# Reshaping an antibody Fv against a clostridial protein

Our target is the putative Se/S carrier protein-like domain-containing protein from Clostridia.

Target sequence: MEKIQHYVLFPNHDNGMRLYNELKKLGVWAVIAPTPRSASKCCGISLMIKEEDIEAVQDCVSEHGIEILKIAAVEKDLNPHRDRYC

Starting Fv, with heavy chain (HC) and light chain (LC) each numbered sequentially: VH: EVQLVESGGGLVQPGGSLRLSCAASGFTFDEYRMNWVRQAPGKGLEWVSWINRSGGPTYYADSVKGRFTISRDNAKNSLSLQMNSLRDEDTAVYYCARRNFYDKRSSMDVWGQGTTVTVSS VL: DIQMTQSPSSVSASVGDRVTITCRASQGIYSLLAWYQQKPGKAPKFLIYAASSPSSGVPSRFSGSGSGTDFTLTISSLQPEDFATYYCLQTFENKYTFGGGTKVEIK

Every structure and binding effect we discuss is a computed prediction; nothing has been measured.

## The CDRs facing target Glu55, Asp59 and Glu63

Take HC Arg33Glu/Ser54Ile. HC Arg33 forms salt bridges with target Asp59 and Glu63 and hydrogen-bonds to the Asp59 backbone, while HC Ser54 only grazes Glu63. Is it true that this pair would impair recognition?

It is: predicted recognition is far poorer, and the mutant cannot be placed reliably on the target. A carboxylate beside two other carboxylates probably repels them, though the isoleucine may share the blame.

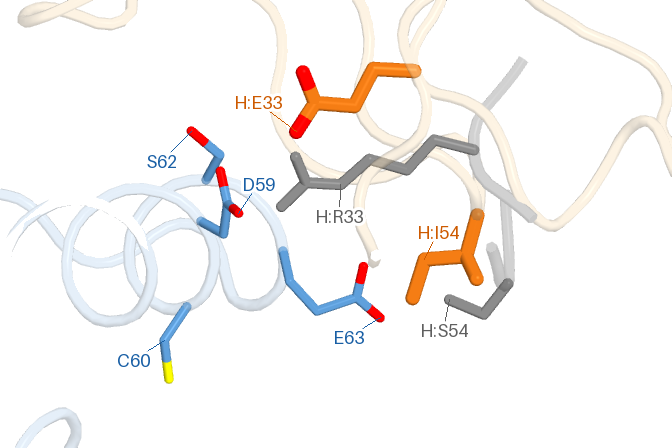
HC Arg33Glu/Ser54Ile near target Asp59, Ser62 and Glu63, with old side chains gray, new ones orange and target residues blue. The close-ups each come from a single predicted structure, whose polar contacts are dashed; a bond that most other predictions lack is treated as absent in the text.

HC Tyr102 rests against target Leu26 and Ala56, and LC Leu32 against target Glu55. True or false: HC Tyr102Ile/LC Leu32Arg strengthens binding?

False; predicted binding is weaker than in the starting design. The pose is too uncertain to read contacts from, but either mutation could spoil a close fit.

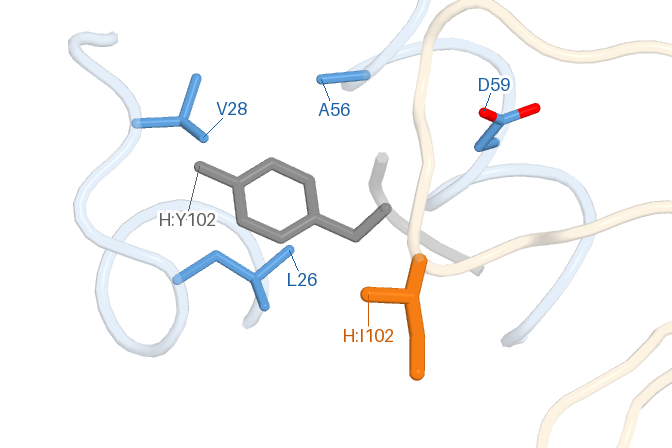
HC Tyr102Ile with target Leu26, Val28, Ala56 and Asp59.

HC Arg33Asn/Lys104Asn replaces the bridging arginine and a lysine that brushes target Glu52, Asp53 and Glu55. Does it weaken binding?

Yes, the predicted loss is large, and no dependable pose emerges. No negative charge is added this time, so simply withdrawing positive charge from this acidic surface appears costly.

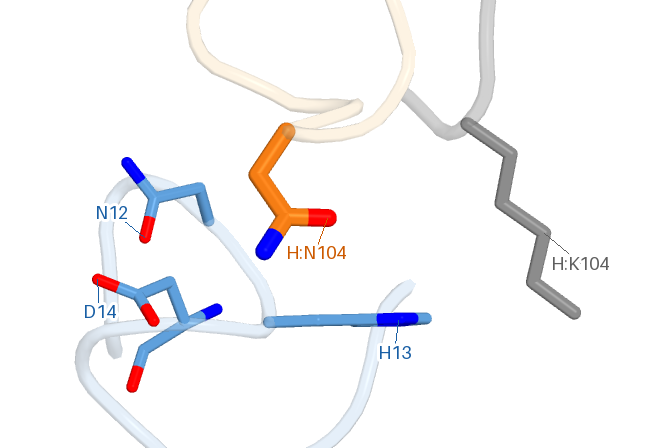
HC Lys104Asn with target Asn12, His13 and Asp14, the earlier binder superimposed on the new pose.

HC Arg53 lies against target Glu63, holding it through a salt bridge and a hydrogen bond from its own backbone. LC Leu32, remember, meets target Glu55. Is binding worse or better with HC Arg53Gln/LC Leu32Arg?

Much worse, by prediction, and the binding geometry is unclear. Glutamine cannot form the salt bridge, which may explain the loss, but both mutants with LC Arg32 have fared poorly, so it is a suspect too.

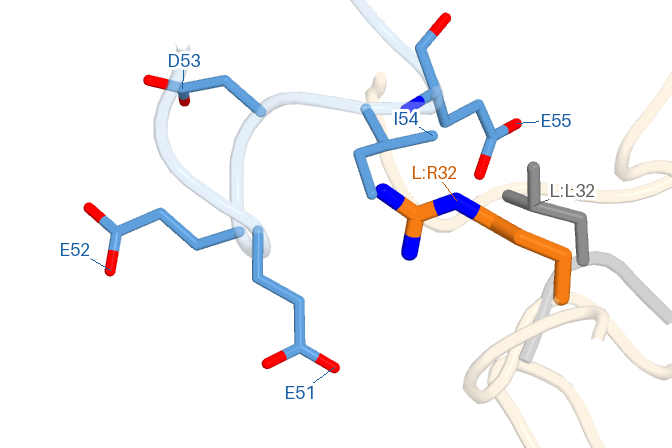
LC Leu32Arg beside target residues Glu51 to Glu55.

HC Asn52 contacts target Glu63 and hydrogen-bonds to its backbone. Suppose I claim that HC Arg33Gly/Asn52Tyr, which also replaces the arginine bridging target Asp59 and Glu63, would impair recognition. Is that true?

True; modelled recognition falls sharply, leaving no trustworthy pose. The missing arginine is again a likely cause, and a bulky ring at HC position 52 may add crowding. The starting Fv remains our working design.

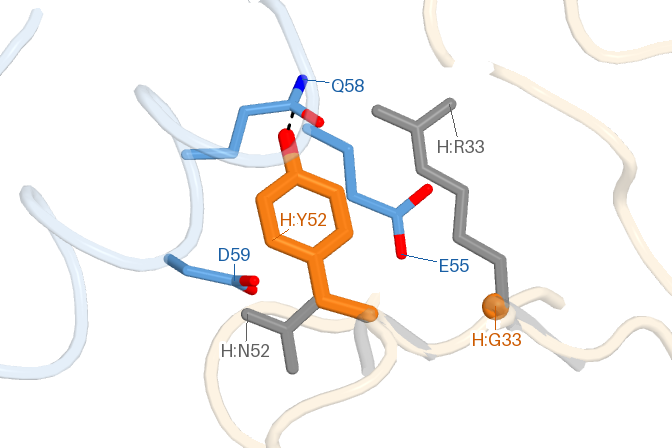
HC Arg33Gly/Asn52Tyr with target Glu55, Gln58 and Asp59, the earlier binder superimposed on the new pose.

In CDR-H3, HC Arg99 forms a salt bridge with target Asp59, while HC Ser106 scarcely reaches target Glu55 and Asp59. True or false: HC Arg99Lys/Ser106Arg strengthens binding?

True, predicted binding improves, and this mutant becomes the working design. HC Lys99 bridges to both acids, while HC Arg106 bridges to target Asp59 and lies along Glu55 and Ala56. Elsewhere, LC Ser31 gains hydrogen bonds and packing with target Glu51, although HC Arg33 loses some contact with target Asp59 and HC Trp50 leaves target Ser62. Broader pairing with the acidic helix plausibly explains the gain, but we cannot credit either mutation alone.

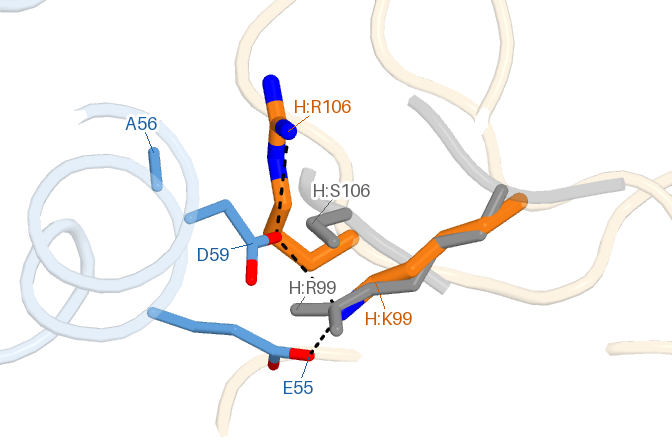
HC Arg99Lys/Ser106Arg with target Glu55, Ala56 and Asp59, the earlier binder superimposed on the new pose.

## The light-chain loops and CDR-H2

LC Asn94, in CDR-L3, makes only glancing contact with target Gln58 and Ser62. Does LC Asn94Leu weaken binding?

Yes, it is predicted to. The leucine settles against target Ser62, and several starting contacts return, but LC Ser31 lets go of target Glu51. Perhaps accommodating the leucine shifts the Fv at the expense of the helix's other end.

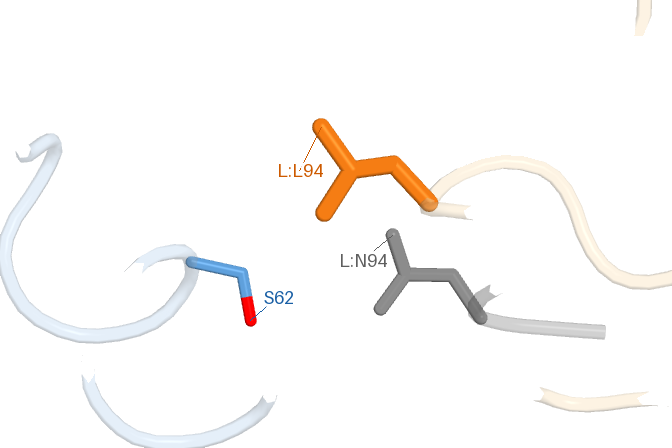
LC Asn94Leu next to target Ser62.

HC Arg53 still leans on target Glu63 and pairs with its charge. Is binding worse or better with HC Arg53Tyr alone?

The prediction is worse. The tyrosine touches target Asp59 and Glu63 and hydrogen-bonds to Asp59, and its CDR-H2 neighbours gain hydrogen bonds too. However, the salt bridge to Glu63 is gone, as are those from HC Lys99 and Arg106 to Asp59. Neutral contacts seem a poor substitute for a positive charge at this position.

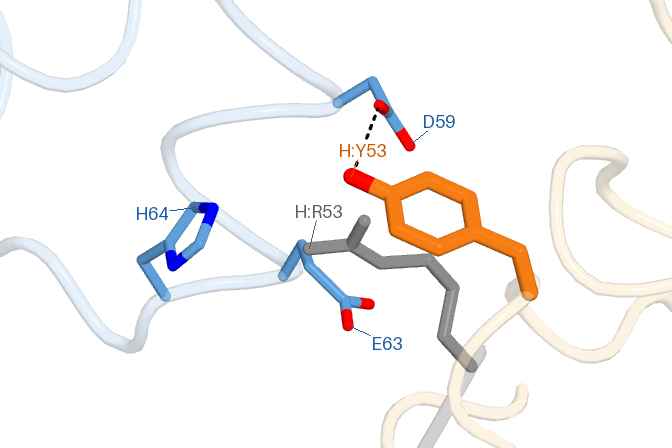
HC Arg53Tyr with target Asp59, Glu63 and His64.

In the working design, LC Leu32 sits against target Ile54 and Glu55. Would you agree that LC Leu32Ala impairs recognition?

The calculation says it does. Alanine keeps contact with target Glu55 but no longer reaches Ile54, which LC Phe92 now touches, and LC Ser31 loses target Glu51. Leucine's nonpolar bulk probably fills a space that a methyl group cannot.

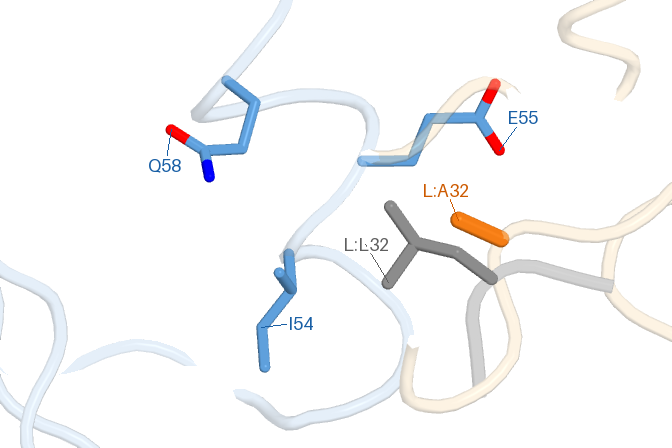
LC Leu32Ala with target Ile54, Glu55 and Gln58.

HC Arg33 now has a salt bridge to target Asp59 and a hydrogen bond to Ser62, while LC Phe92 just skims target Gln58. True or false: HC Arg33Gly/LC Phe92Ile strengthens binding?

False; expected binding is far weaker, with no convincing pose. Every mutant lacking HC Arg33 has suffered heavily. That points to the arginine, although each also carried a second mutation.

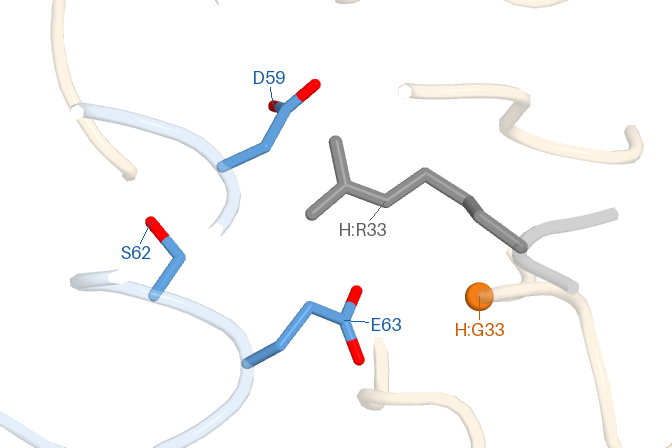
HC Arg33Gly with target Asp59, Ser62 and Glu63.

LC Tyr30, in CDR-L1, lays its ring against target His6, Glu51 and Ile54. Does LC Tyr30Phe weaken binding?

No, it strengthens predicted binding and joins the working design. The ring keeps target His6 and Ile54 and, in this model, exchanges Glu51 for Ile71 on a strand. Only a hydroxyl has been removed, so this partly hydrophobic patch seems to prefer a less polar ring.

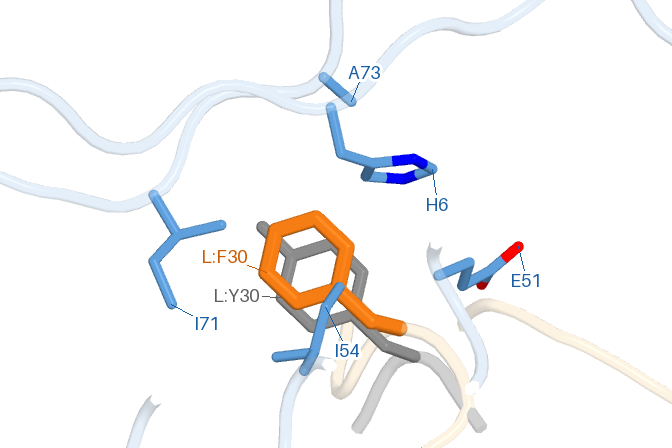
LC Tyr30Phe among target His6, Glu51, Ile54, Ile71 and Ala73.

HC Arg53Asn/LC Leu32Tyr changes both the arginine paired with target Glu63 and the leucine on target Ile54 and Glu55. Is binding worse or better?

Far worse in the model, which cannot settle on a pose. A lost salt bridge and an oversized ring are both reasonable explanations, since each position has already proved sensitive alone.

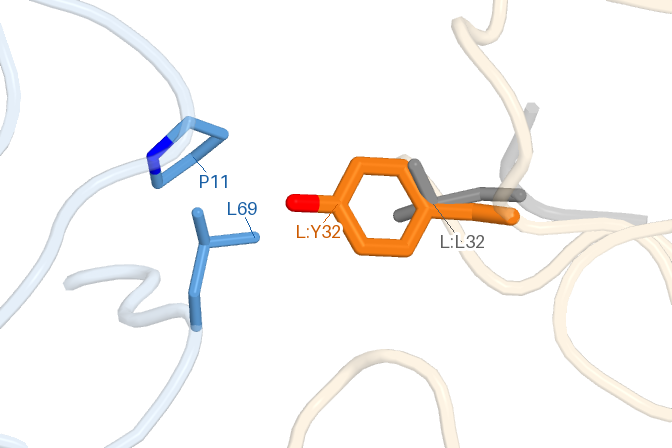
LC Leu32Tyr with target Pro11 and Leu69, the earlier binder superimposed on the new pose.

## Polar contacts along the target helix

HC Asn52 now hydrogen-bonds to the backbone of target Ser62 and touches Glu63. LC Thr91 touches and hydrogen-bonds to target Glu55, while its backbone bonds to Gln58. Is it fair to say that HC Asn52Arg/LC Thr91Val would impair recognition?

Yes, computed recognition declines. The arginine bonds to the backbones of target Ser62 and Glu63, but the valine merely rests on Glu55, and both of the threonine's hydrogen bonds disappear. Depriving that carboxylate of a hydroxyl partner may outweigh anything the arginine adds, though the effects cannot be separated.

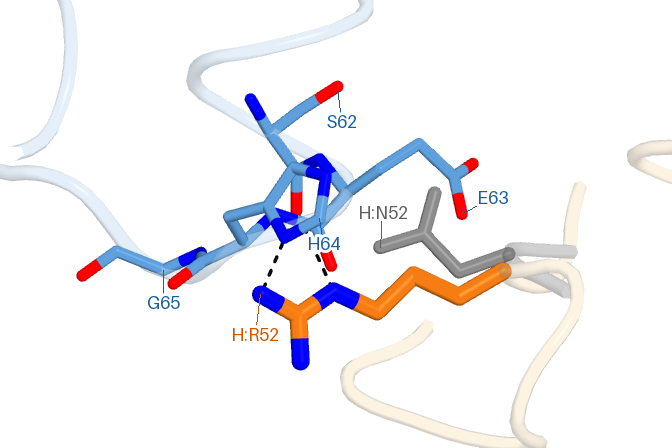
HC Asn52Arg beside target Ser62, Glu63, His64 and Gly65.

HC Gly56, in CDR-H2, has no lasting contact with the target. HC Arg106 lies on target Glu55 and Ala56 and bridges to Asp59. True or false: HC Gly56Asp/Arg106Thr strengthens binding?

True; predicted binding improves, and both mutations enter the working design. HC Thr106 touches and hydrogen-bonds to target Glu55, while HC Asp56 finds no steady partner. HC Pro57 now meets target Ser62, HC Asn52 bonds to that serine's side chain instead of its backbone, and HC Tyr102 reaches target Leu26.

Notice that the salt bridges from HC positions 99 and 106 to target Asp59 are lost, so more positive charge is not always preferable. A better local fit may compensate, but the contacts do not tell us which mutation is responsible.

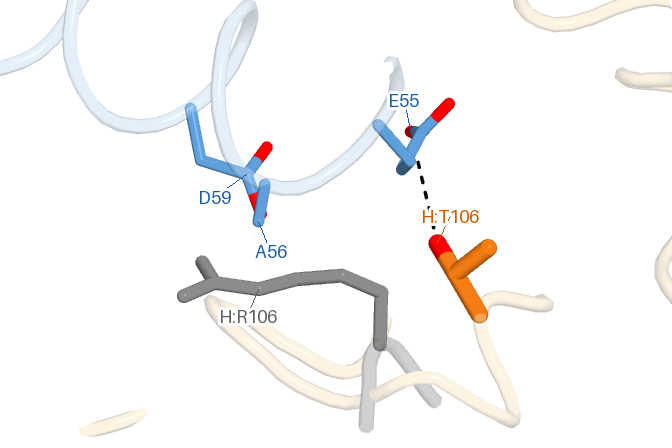
HC Arg106Thr with target Glu55, Ala56 and Asp59.

HC Phe101 lies across target Asp59 and Glu63, and the backbone of LC Glu93 hydrogen-bonds to target Gln58. Does HC Phe101Tyr/LC Glu93Asn weaken binding?

Yes, and the predicted drop is large. The tyrosine adds hydrogen bonds to target Glu63 and the Asp59 backbone. Yet HC Arg33 and Asn52 lose theirs to target Ser62, and HC Tyr102 loses its backbone bond to Asp59. LC Asn93 hardly meets target Gln58, which bonds to the LC Phe92 backbone instead. The added hydroxyl may disturb an established network, although the LC mutation could also contribute.

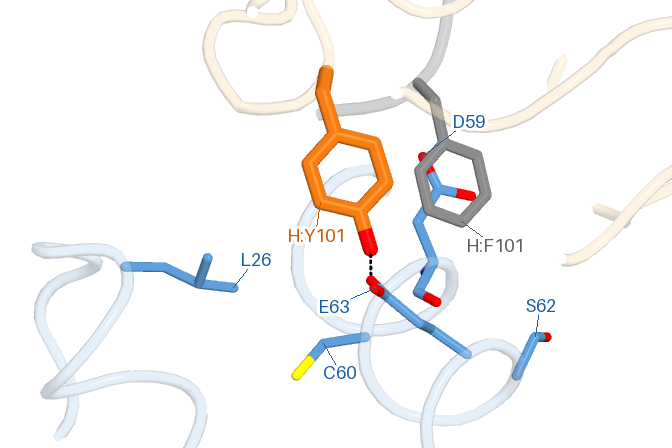
HC Phe101Tyr with target Leu26, Asp59, Ser62 and Glu63.

## The interface as a whole

The best design overall carries HC Gly56Asp/Arg99Lys/Ser106Thr and LC Tyr30Phe. It is predicted to bind far better than the starting Fv, and its interface is modelled with confidence.

Final sequence: VH: EVQLVESGGGLVQPGGSLRLSCAASGFTFDEYRMNWVRQAPGKGLEWVSWINRSGDPTYYADSVKGRFTISRDNAKNSLSLQMNSLRDEDTAVYYCARKNFYDKRTSMDVWGQGTTVTVSS VL: DIQMTQSPSSVSASVGDRVTITCRASQGIFSLLAWYQQKPGKAPKFLIYAASSPSSGVPSRFSGSGSGTDFTLTISSLQPEDFATYYCLQTFENKYTFGGGTKVEIK

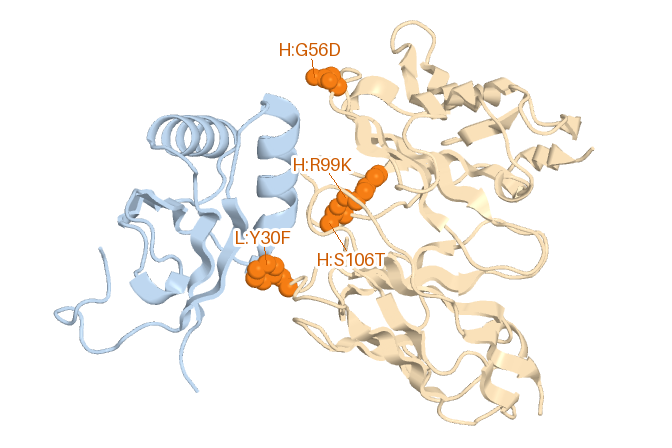
The whole final complex, with the target pale blue, the binder pale orange and side chains that differ from the start as orange spheres.

So what does this target want? The predictions favor well-placed positive charges along its acidic helix, above all HC Arg33 at target Asp59 and HC Arg53 at target Glu63. HC Lys99 and Lys104 supply further salt bridges, to target Glu55 and Glu52 respectively. Small polar side chains complete the network: HC Thr106 and LC Thr91 at target Glu55, and HC Asn52 at target Ser62. The CDR-L3 backbone holds target Gln58.

For packing, they favor the aromatic HC Phe101 and Tyr102 against the helix, a medium-sized aliphatic LC Leu32 on target Ile54, and the nonpolar ring of LC Phe30 by target His6, Ile54 and Ile71.

They argue against replacing either key arginine, shrinking LC Leu32 or putting leucine at LC position 94. Paired mutations also cast doubt on larger residues at LC position 32 and HC position 52, valine at LC position 91, tyrosine at HC position 101 and isoleucine at HC position 102. Gaining a contact does not guarantee better predicted binding, so judge each mutation by what happens across the whole interface.